# Tuning a helical minibinder against a BON domain-containing protein

The starting design is a helical minibinder of 94 residues, and its target is a BON domain-containing protein from an Armatimonadota bacterium. All structures and binding outcomes here are computed predictions, not experimental measurements.

Target sequence: MSIVDASMTRDLRREIAKHPVDSSRLEVHVTHGVAYLRGRLDKLRGYHEDLDLGEELARIIKVLRNKPGIRDVVCEVELGGPTLRERLAAESGLRRRRQ

Starting binder: SRMSLSEYLRILRREARRIFRELGEGAAPVDAVDRIIERLREAIERLRRYGLDPSDPEFKRRFRDMLYIVLAEESSSSAFESYFEAGKRIKRLA

Here is the predicted structure of the unmutated complex.
Amino acid sequence: MSIVDASMTRDLRREIAKHPVDSSRLEVHVTHGVAYLRGRLDKLRGYHEDLDLGEELARIIKVLRNKPGIRDVVCEVELGGPTLRERLAAESGLRRRRQ
Amino acid sequence: SRMSLSEYLRILRREARRIFRELGEGAAPVDAVDRIIERLREAIERLRRYGLDPSDPEFKRRFRDMLYIVLAEESSSSAFESYFEAGKRIKRLA
């Protein structure tokens, strides 16, 4: 809404882009110093499935909470499930837990 | 009508935040996490009567992620790493 809020929103998006995640479906906006995260966070294409999105999001939240002017972070982000590659591997047996 | 999985998780997230704030910084992070999980079981049991299936693997995964994120949101900067490590143990529990 305000020029300050819009500038902070851009700063937060820039910060999030430094992390190894797909934030293309992530919604970010700042209102009165509160950062709202909504939408989805996904694994980057081509990354190994051992990336833990929950841990990455937690680290992102920590960094955002420490940004000047941010009073709080409210997170309603849904974390993506297996990628298409991971789903296809599971169907074909390329990736099997019991192995 | 039956609530969606996201609606159940929204209720549980609110409860987790409330419980964390009630416990404050007095308890050790591992103990605080255990107490939060224990009290959330009561809320889960209530939601079961409204259709929640707590054995659903999708619910279990999203519940653990939700709790982990609440710990990251609510913990103080000085306690964050302790809660972060305690949260990892949540993901390993059945």

The model cannot settle on where this design sits on the target. Each variant makes one swap in the binder and is compared with the current lead, initially the starting design.

## 1. p.Ser75Val

Binder Ser75 lies in the loop after helix 3 and has no assignable partner. Replacing it with branched, nonpolar valine is disfavored by the calculation. The binder's placement stays uncertain, so contacts offer no explanation.

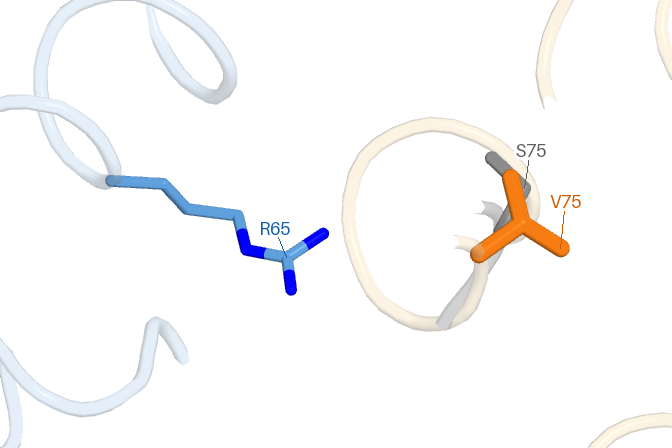
The p.Ser75Val swap near target Arg65, with the old side chain gray, the new one orange and target residues blue. Here and below, any dashes link polar atoms that lie close in one sampled model; only those that persist from model to model count as bonds in the text.

## 2. p.Ser75Ala

Alanine removes the hydroxyl of the same serine without adding bulk. This variant is less likely to bind, by the model, and also lacks a reliable pose. Extra size alone therefore seems not to be the problem here.

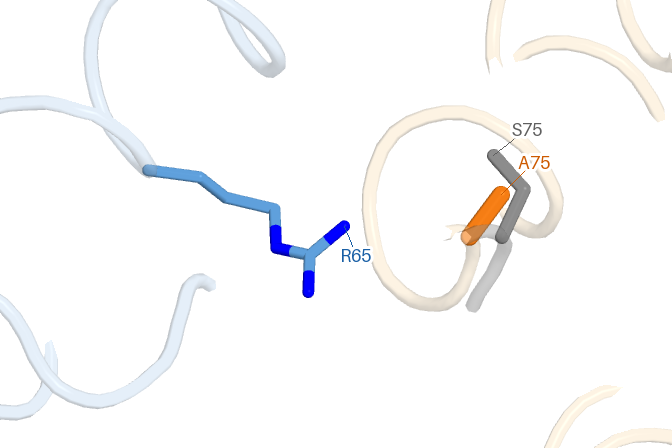
The p.Ser75Ala swap beside target Arg65.

## 3. p.Ala72Leu

Binder Ala72, in helix 3, has no known contacts and becomes the larger leucine. The swap is expected to reduce affinity. No dependable interface emerges to show why.

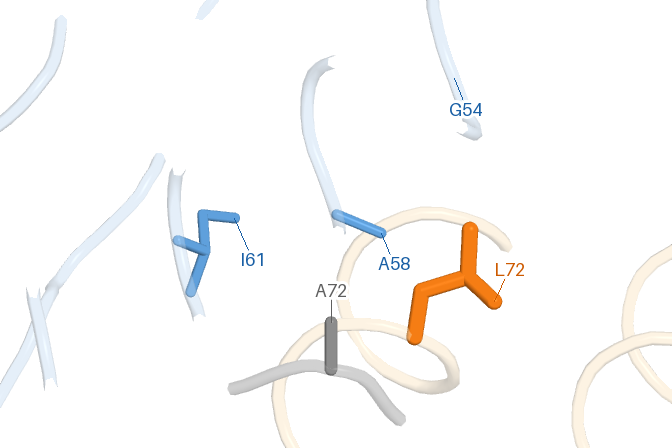
The p.Ala72Leu swap with target Gly54, Ala58 and Ile61.

## 4. p.Glu73Asp

Aspartate keeps the charge of binder Glu73, another helix 3 residue without defined partners, on a shorter side chain. It is predicted to impair binding. Docking remains unresolved, though aspartate's weaker preference for helices may contribute.

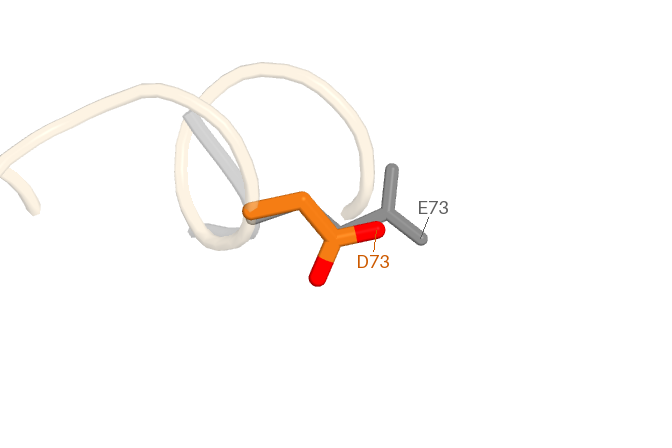
The p.Glu73Asp swap, with the old binder laid onto the new pose and no target residue close enough to draw.

## 5. p.Ser75Gln

Binder Ser75, still unplaced, becomes glutamine, which is longer but also polar. The calculation disfavors it, and the pose stays doubtful. Serine may suit the loop's shape better than valine, alanine or glutamine.

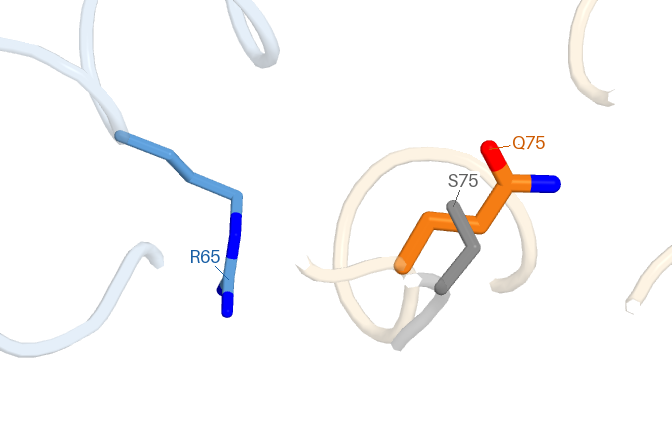
The p.Ser75Gln swap next to target Arg65.

## 6. p.Ala72Arg

Long, positively charged arginine replaces binder Ala72, whose surroundings on the target are undetermined. Affinity is expected to fall, again without a trustworthy pose. Taken with the leucine result, this suggests that the position has little room.

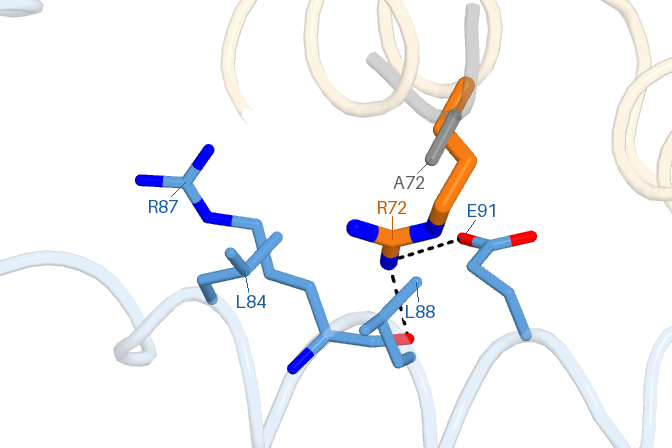
The p.Ala72Arg swap with target Leu84, Arg87, Leu88 and Glu91, the old binder laid onto the new pose.

## 7. p.Phe84Trp

In helix 4, binder Phe84 has no established contacts and gives way to the broader tryptophan. By the model, binding becomes less likely. The complex is too uncertain to reveal a cause.

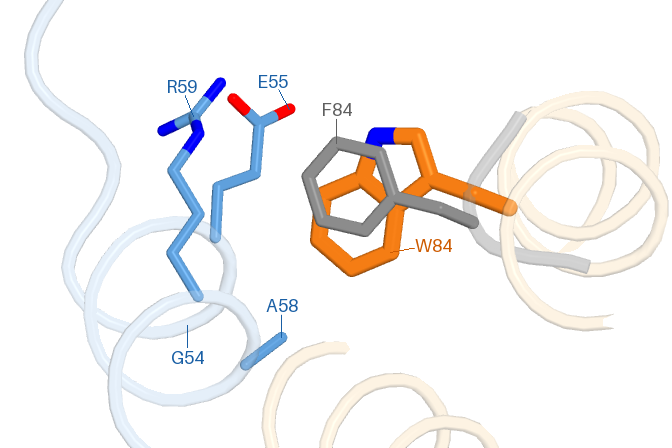
The p.Phe84Trp swap with target Gly54, Glu55, Ala58 and Arg59.

## 8. p.Gly87Leu

Binder Gly87, also in helix 4 and without an identified partner, becomes leucine. The calculation favors this variant, which becomes the current lead.

The binder now takes a defined position, yet Leu87 makes no consistent contact with the target. Its effect is probably indirect: replacing flexible glycine with a good helix former may steady helix 4.

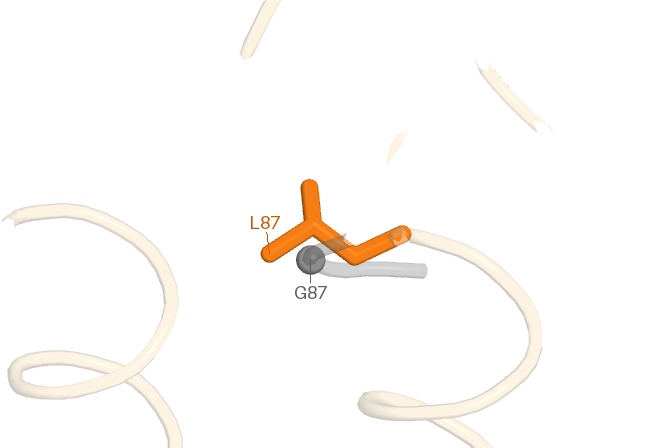
The p.Gly87Leu swap, with no target residue near enough to draw.

## 9. p.Glu73Asp

In the current lead, binder Glu73 hydrogen-bonds to the backbone of target Cys75, in a strand. Shortening it to aspartate is now predicted to impair binding severely.

The defined pose is lost. Aspartate may be too short to make that bond, leaving a charge at the interface with nothing to offset it.

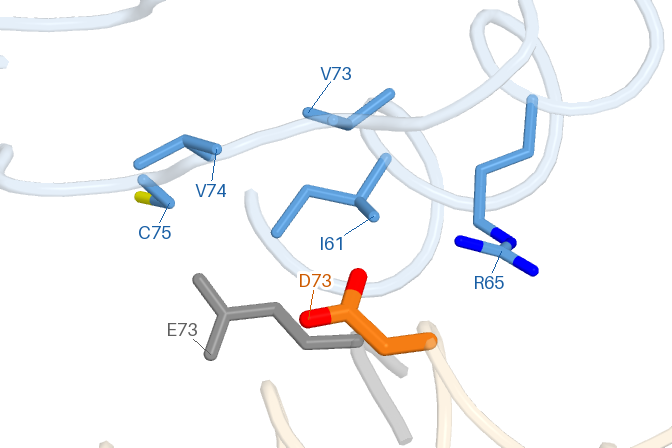
The p.Glu73Asp swap with target Ile61, Arg65, Val73, Val74 and Cys75.

## 10. p.Arg62Ala

Binder Arg62, in helix 3, has no lasting target contact. Trimming it to alanine leaves predicted binding about the same, and the swap is not kept.

Ala62 grazes target Leu79 and Gly80. Binder Leu5 and Ile69 gain packing against target Gly80 and Ile61, respectively, while binder Glu81 loses its salt bridge to target Lys62. These shifts may cancel or simply matter little.

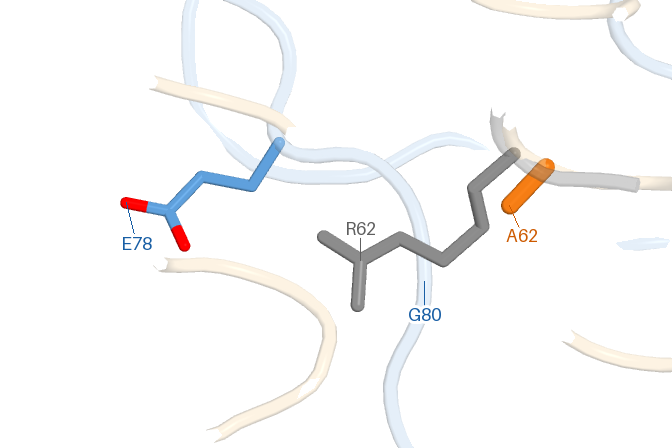
The p.Arg62Ala swap near target Glu78 and Gly80.

## 11. p.Tyr68Arg

Binder Tyr68, in helix 3, rests against Gly54 and Glu55 of a target helix. Arginine in its place is expected to reduce affinity.

The model can no longer place the binder reliably. Although target Glu55 offers an opposite charge, a flexible arginine probably cannot replace a flat ring over the surface exposed by glycine.

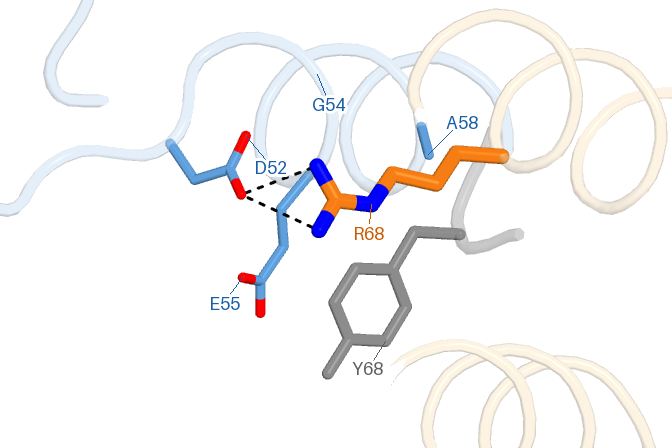
The p.Tyr68Arg swap with target Asp52, Gly54, Glu55 and Ala58.

## 12. p.Arg10Lys

Binder Arg10, in helix 1, does not steadily engage the target. The calculation is essentially indifferent to lysine here, so the current lead stands.

Lys10 also lacks a regular partner. Binder Lys88 is no longer close to the like charge of target Arg59, with no evident benefit.

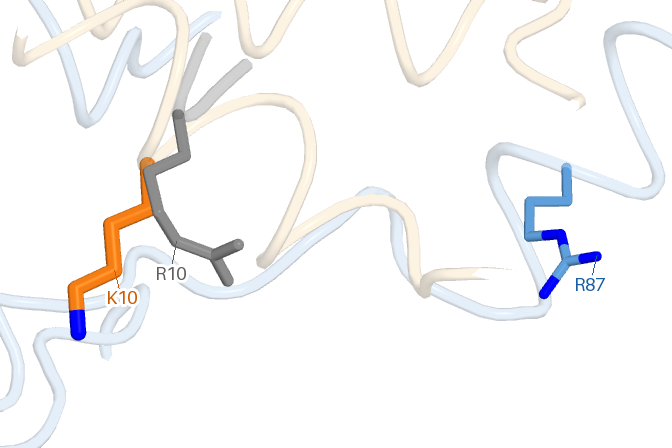
The p.Arg10Lys swap near target Arg87.

## 13. p.Tyr68Phe

Phenylalanine removes the hydroxyl from binder Tyr68, whose side chain lies against target Gly54 and Glu55. The swap is expected to enhance affinity greatly and joins Leu87 in the current lead.

Phe68 packs against target Glu55, so new contacts do not explain the gain. Plausibly the ring does the useful work, while the hydroxyl is costly to strip of water.

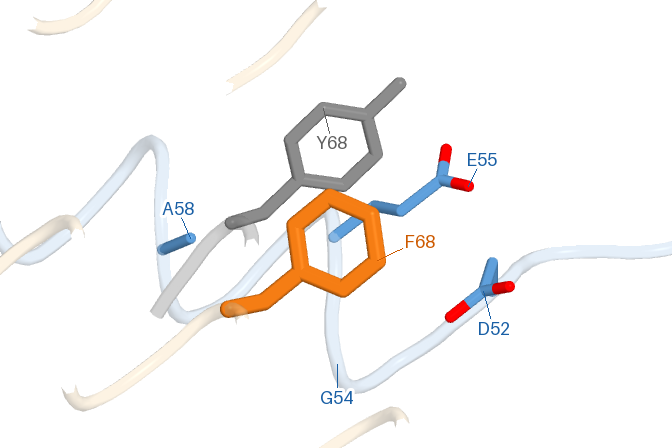
The p.Tyr68Phe swap with target Asp52, Gly54, Glu55 and Ala58.

## 14. p.Phe68Thr

Small, branched threonine replaces binder Phe68, which packs against target Glu55. This variant is far less likely to bind, by the model.

Thr68 only brushes target Gly54 and Ala58. Binder Ile69 gains contact with target Ile61, but binder Arg64 loses its salt bridges to target Asp52 and Glu55, and binder Arg13 loses its hydrogen bond to the target Cys75 backbone. The ring appears to position the surrounding interface.

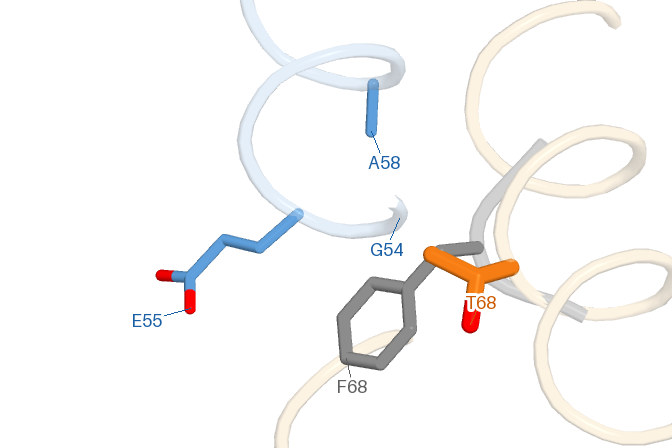
The p.Phe68Thr swap with target Gly54, Glu55 and Ala58.

## 15. p.Glu81Met

In the current lead, binder Glu81 in helix 4 forms a salt bridge with target Arg59. With uncharged methionine, expected affinity is practically unchanged, and the swap is set aside.

Met81 finds no stable partner. The bridge seems dispensable, as is common for ion pairs that compete with water.

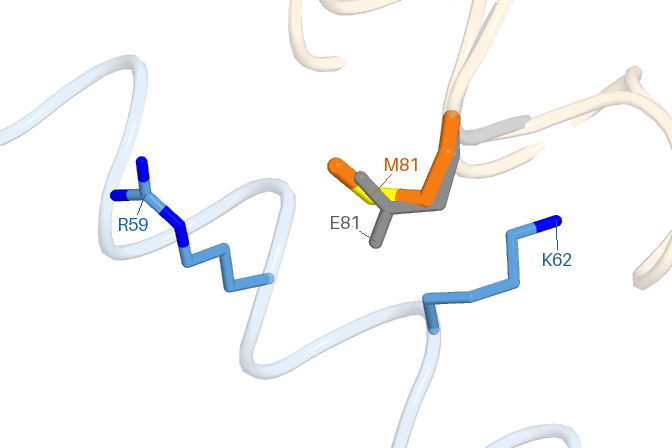
The p.Glu81Met swap with target Arg59 and Lys62.

## 16. p.Glu74Asp

Binder Glu74, at the end of helix 3, only grazes target Arg65. The shorter aspartate is strongly disfavored by the calculation.

Asp74 touches the same arginine just as lightly, so the contacts leave the loss unexplained. A disturbed helix end is one possibility.

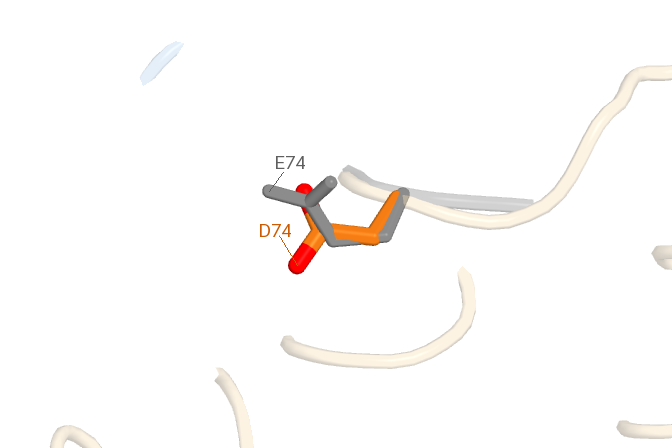
The p.Glu74Asp swap, with no target residue within drawing range.

## 17. p.Glu73Leu

Nonpolar leucine replaces binder Glu73, which hydrogen-bonds to the backbone of target Cys75. The swap is predicted to improve binding and is carried into the current lead.

Leu73 nestles against target Ile61, Val73 and Cys75, and its backbone hydrogen-bonds to target Arg65. Binder Phe68 gains contact with target Gly54. Meanwhile, binder Arg13 and Ile69 lose their contacts with target Cys75, and binder Asp65 leaves target Gly54.

This patch between helix and strand is largely hydrophobic. Glutamate probably offsets its charge with a hydrogen bond, aspartate struggles to, and leucine matches the surface itself.

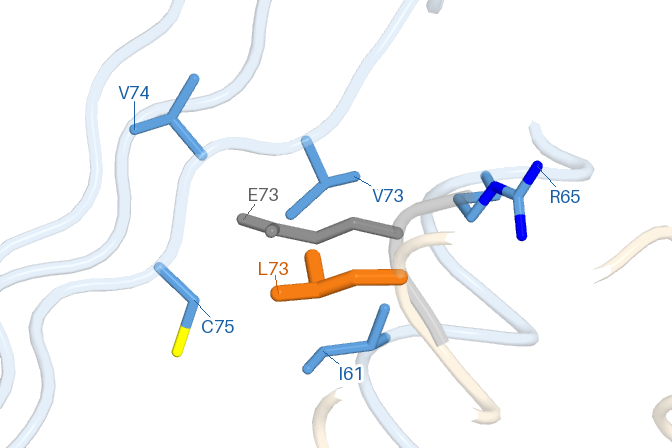
The p.Glu73Leu swap with target Ile61, Arg65, Val73, Val74 and Cys75.

## 18. p.Phe80Trp

Binder Phe80, in helix 4, leans on target Lys62. Enlarging it to tryptophan is expected to reduce affinity.

Trp80 touches both Lys62 and Ala58 of the target, but binder Phe84 loses its own contact with Ala58. The larger ring may be displacing a well-seated neighbor.

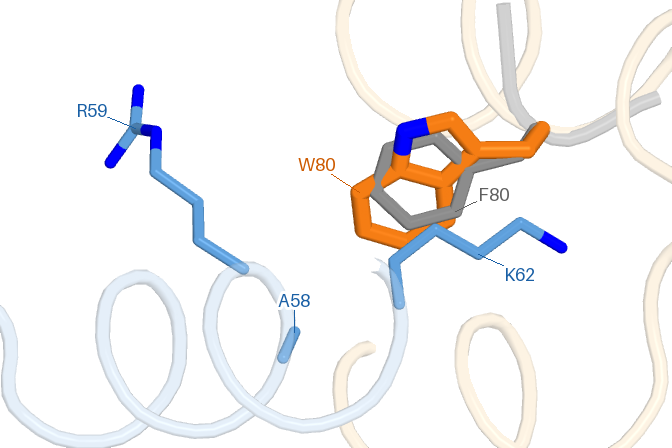
The p.Phe80Trp swap with target Ala58, Arg59 and Lys62.

## 19. p.Lys60Ala

Binder Lys60, in helix 3, has no persistent target partner. Alanine makes no appreciable difference to predicted binding and is not adopted. Ala60 likewise stays out of the interface, which probably explains the tolerance.

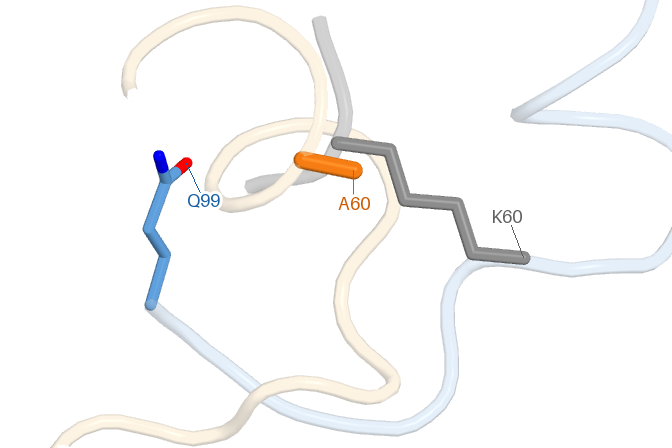
The p.Lys60Ala swap near target Gln99.

## What the target wants from a binder

The best design is p.Tyr68Phe + p.Glu73Leu + p.Gly87Leu. It has a confidently modelled interface and is far more likely to bind than the starting design, by the model.

Final binder: SRMSLSEYLRILRREARRIFRELGEGAAPVDAVDRIIERLREAIERLRRYGLDPSDPEFKRRFRDMLFIVLALESSSSAFESYFEALKRIKRLA

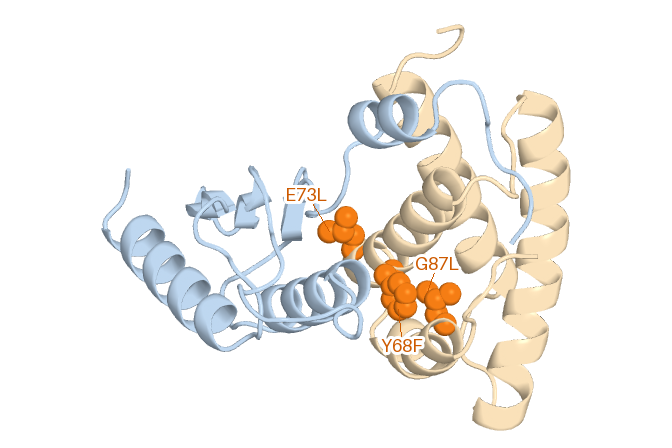
The final complex, with the target pale blue, the binder pale orange and the side chains that differ from the start as orange spheres.

The predictions favor nonpolar packing from binder helices 3 and 4 along the target helix running from Gly54 to Arg65. Phenylalanine is preferred at binder position 68, covering target Gly54, Glu55 and Ala58. Leucine suits position 73, against target Ile61, Val73 and Cys75. Between them, binder Ile69 meets target Leu57, and small Ala72 fits against target Ala58 and Ile61.

From binder helix 4, Phe80 lies on target Lys62, and Phe84 on target Glu55, Ala58 and Arg59. Leu87 seems to support this helix from outside the interface.

Polar contacts flank the core. Binder Arg64 pairs with target Asp52 and Glu55, and the backbones of binder Ala72, Leu73 and Ser75 hydrogen-bond to target Arg65. Binder Asp65 and Lys88 pack against target Leu79 and Glu55, respectively, despite like charges nearby. The swaps tried at binder positions 10, 60, 62 and 81 matter little.

The calculation argues against losing the ring at binder position 68, placing aspartate at 73 or 74, and enlarging Phe80. It also disfavors enlarging Ala72 or Phe84 and replacing Ser75, though those swaps were tested only before the binder had a reliable pose.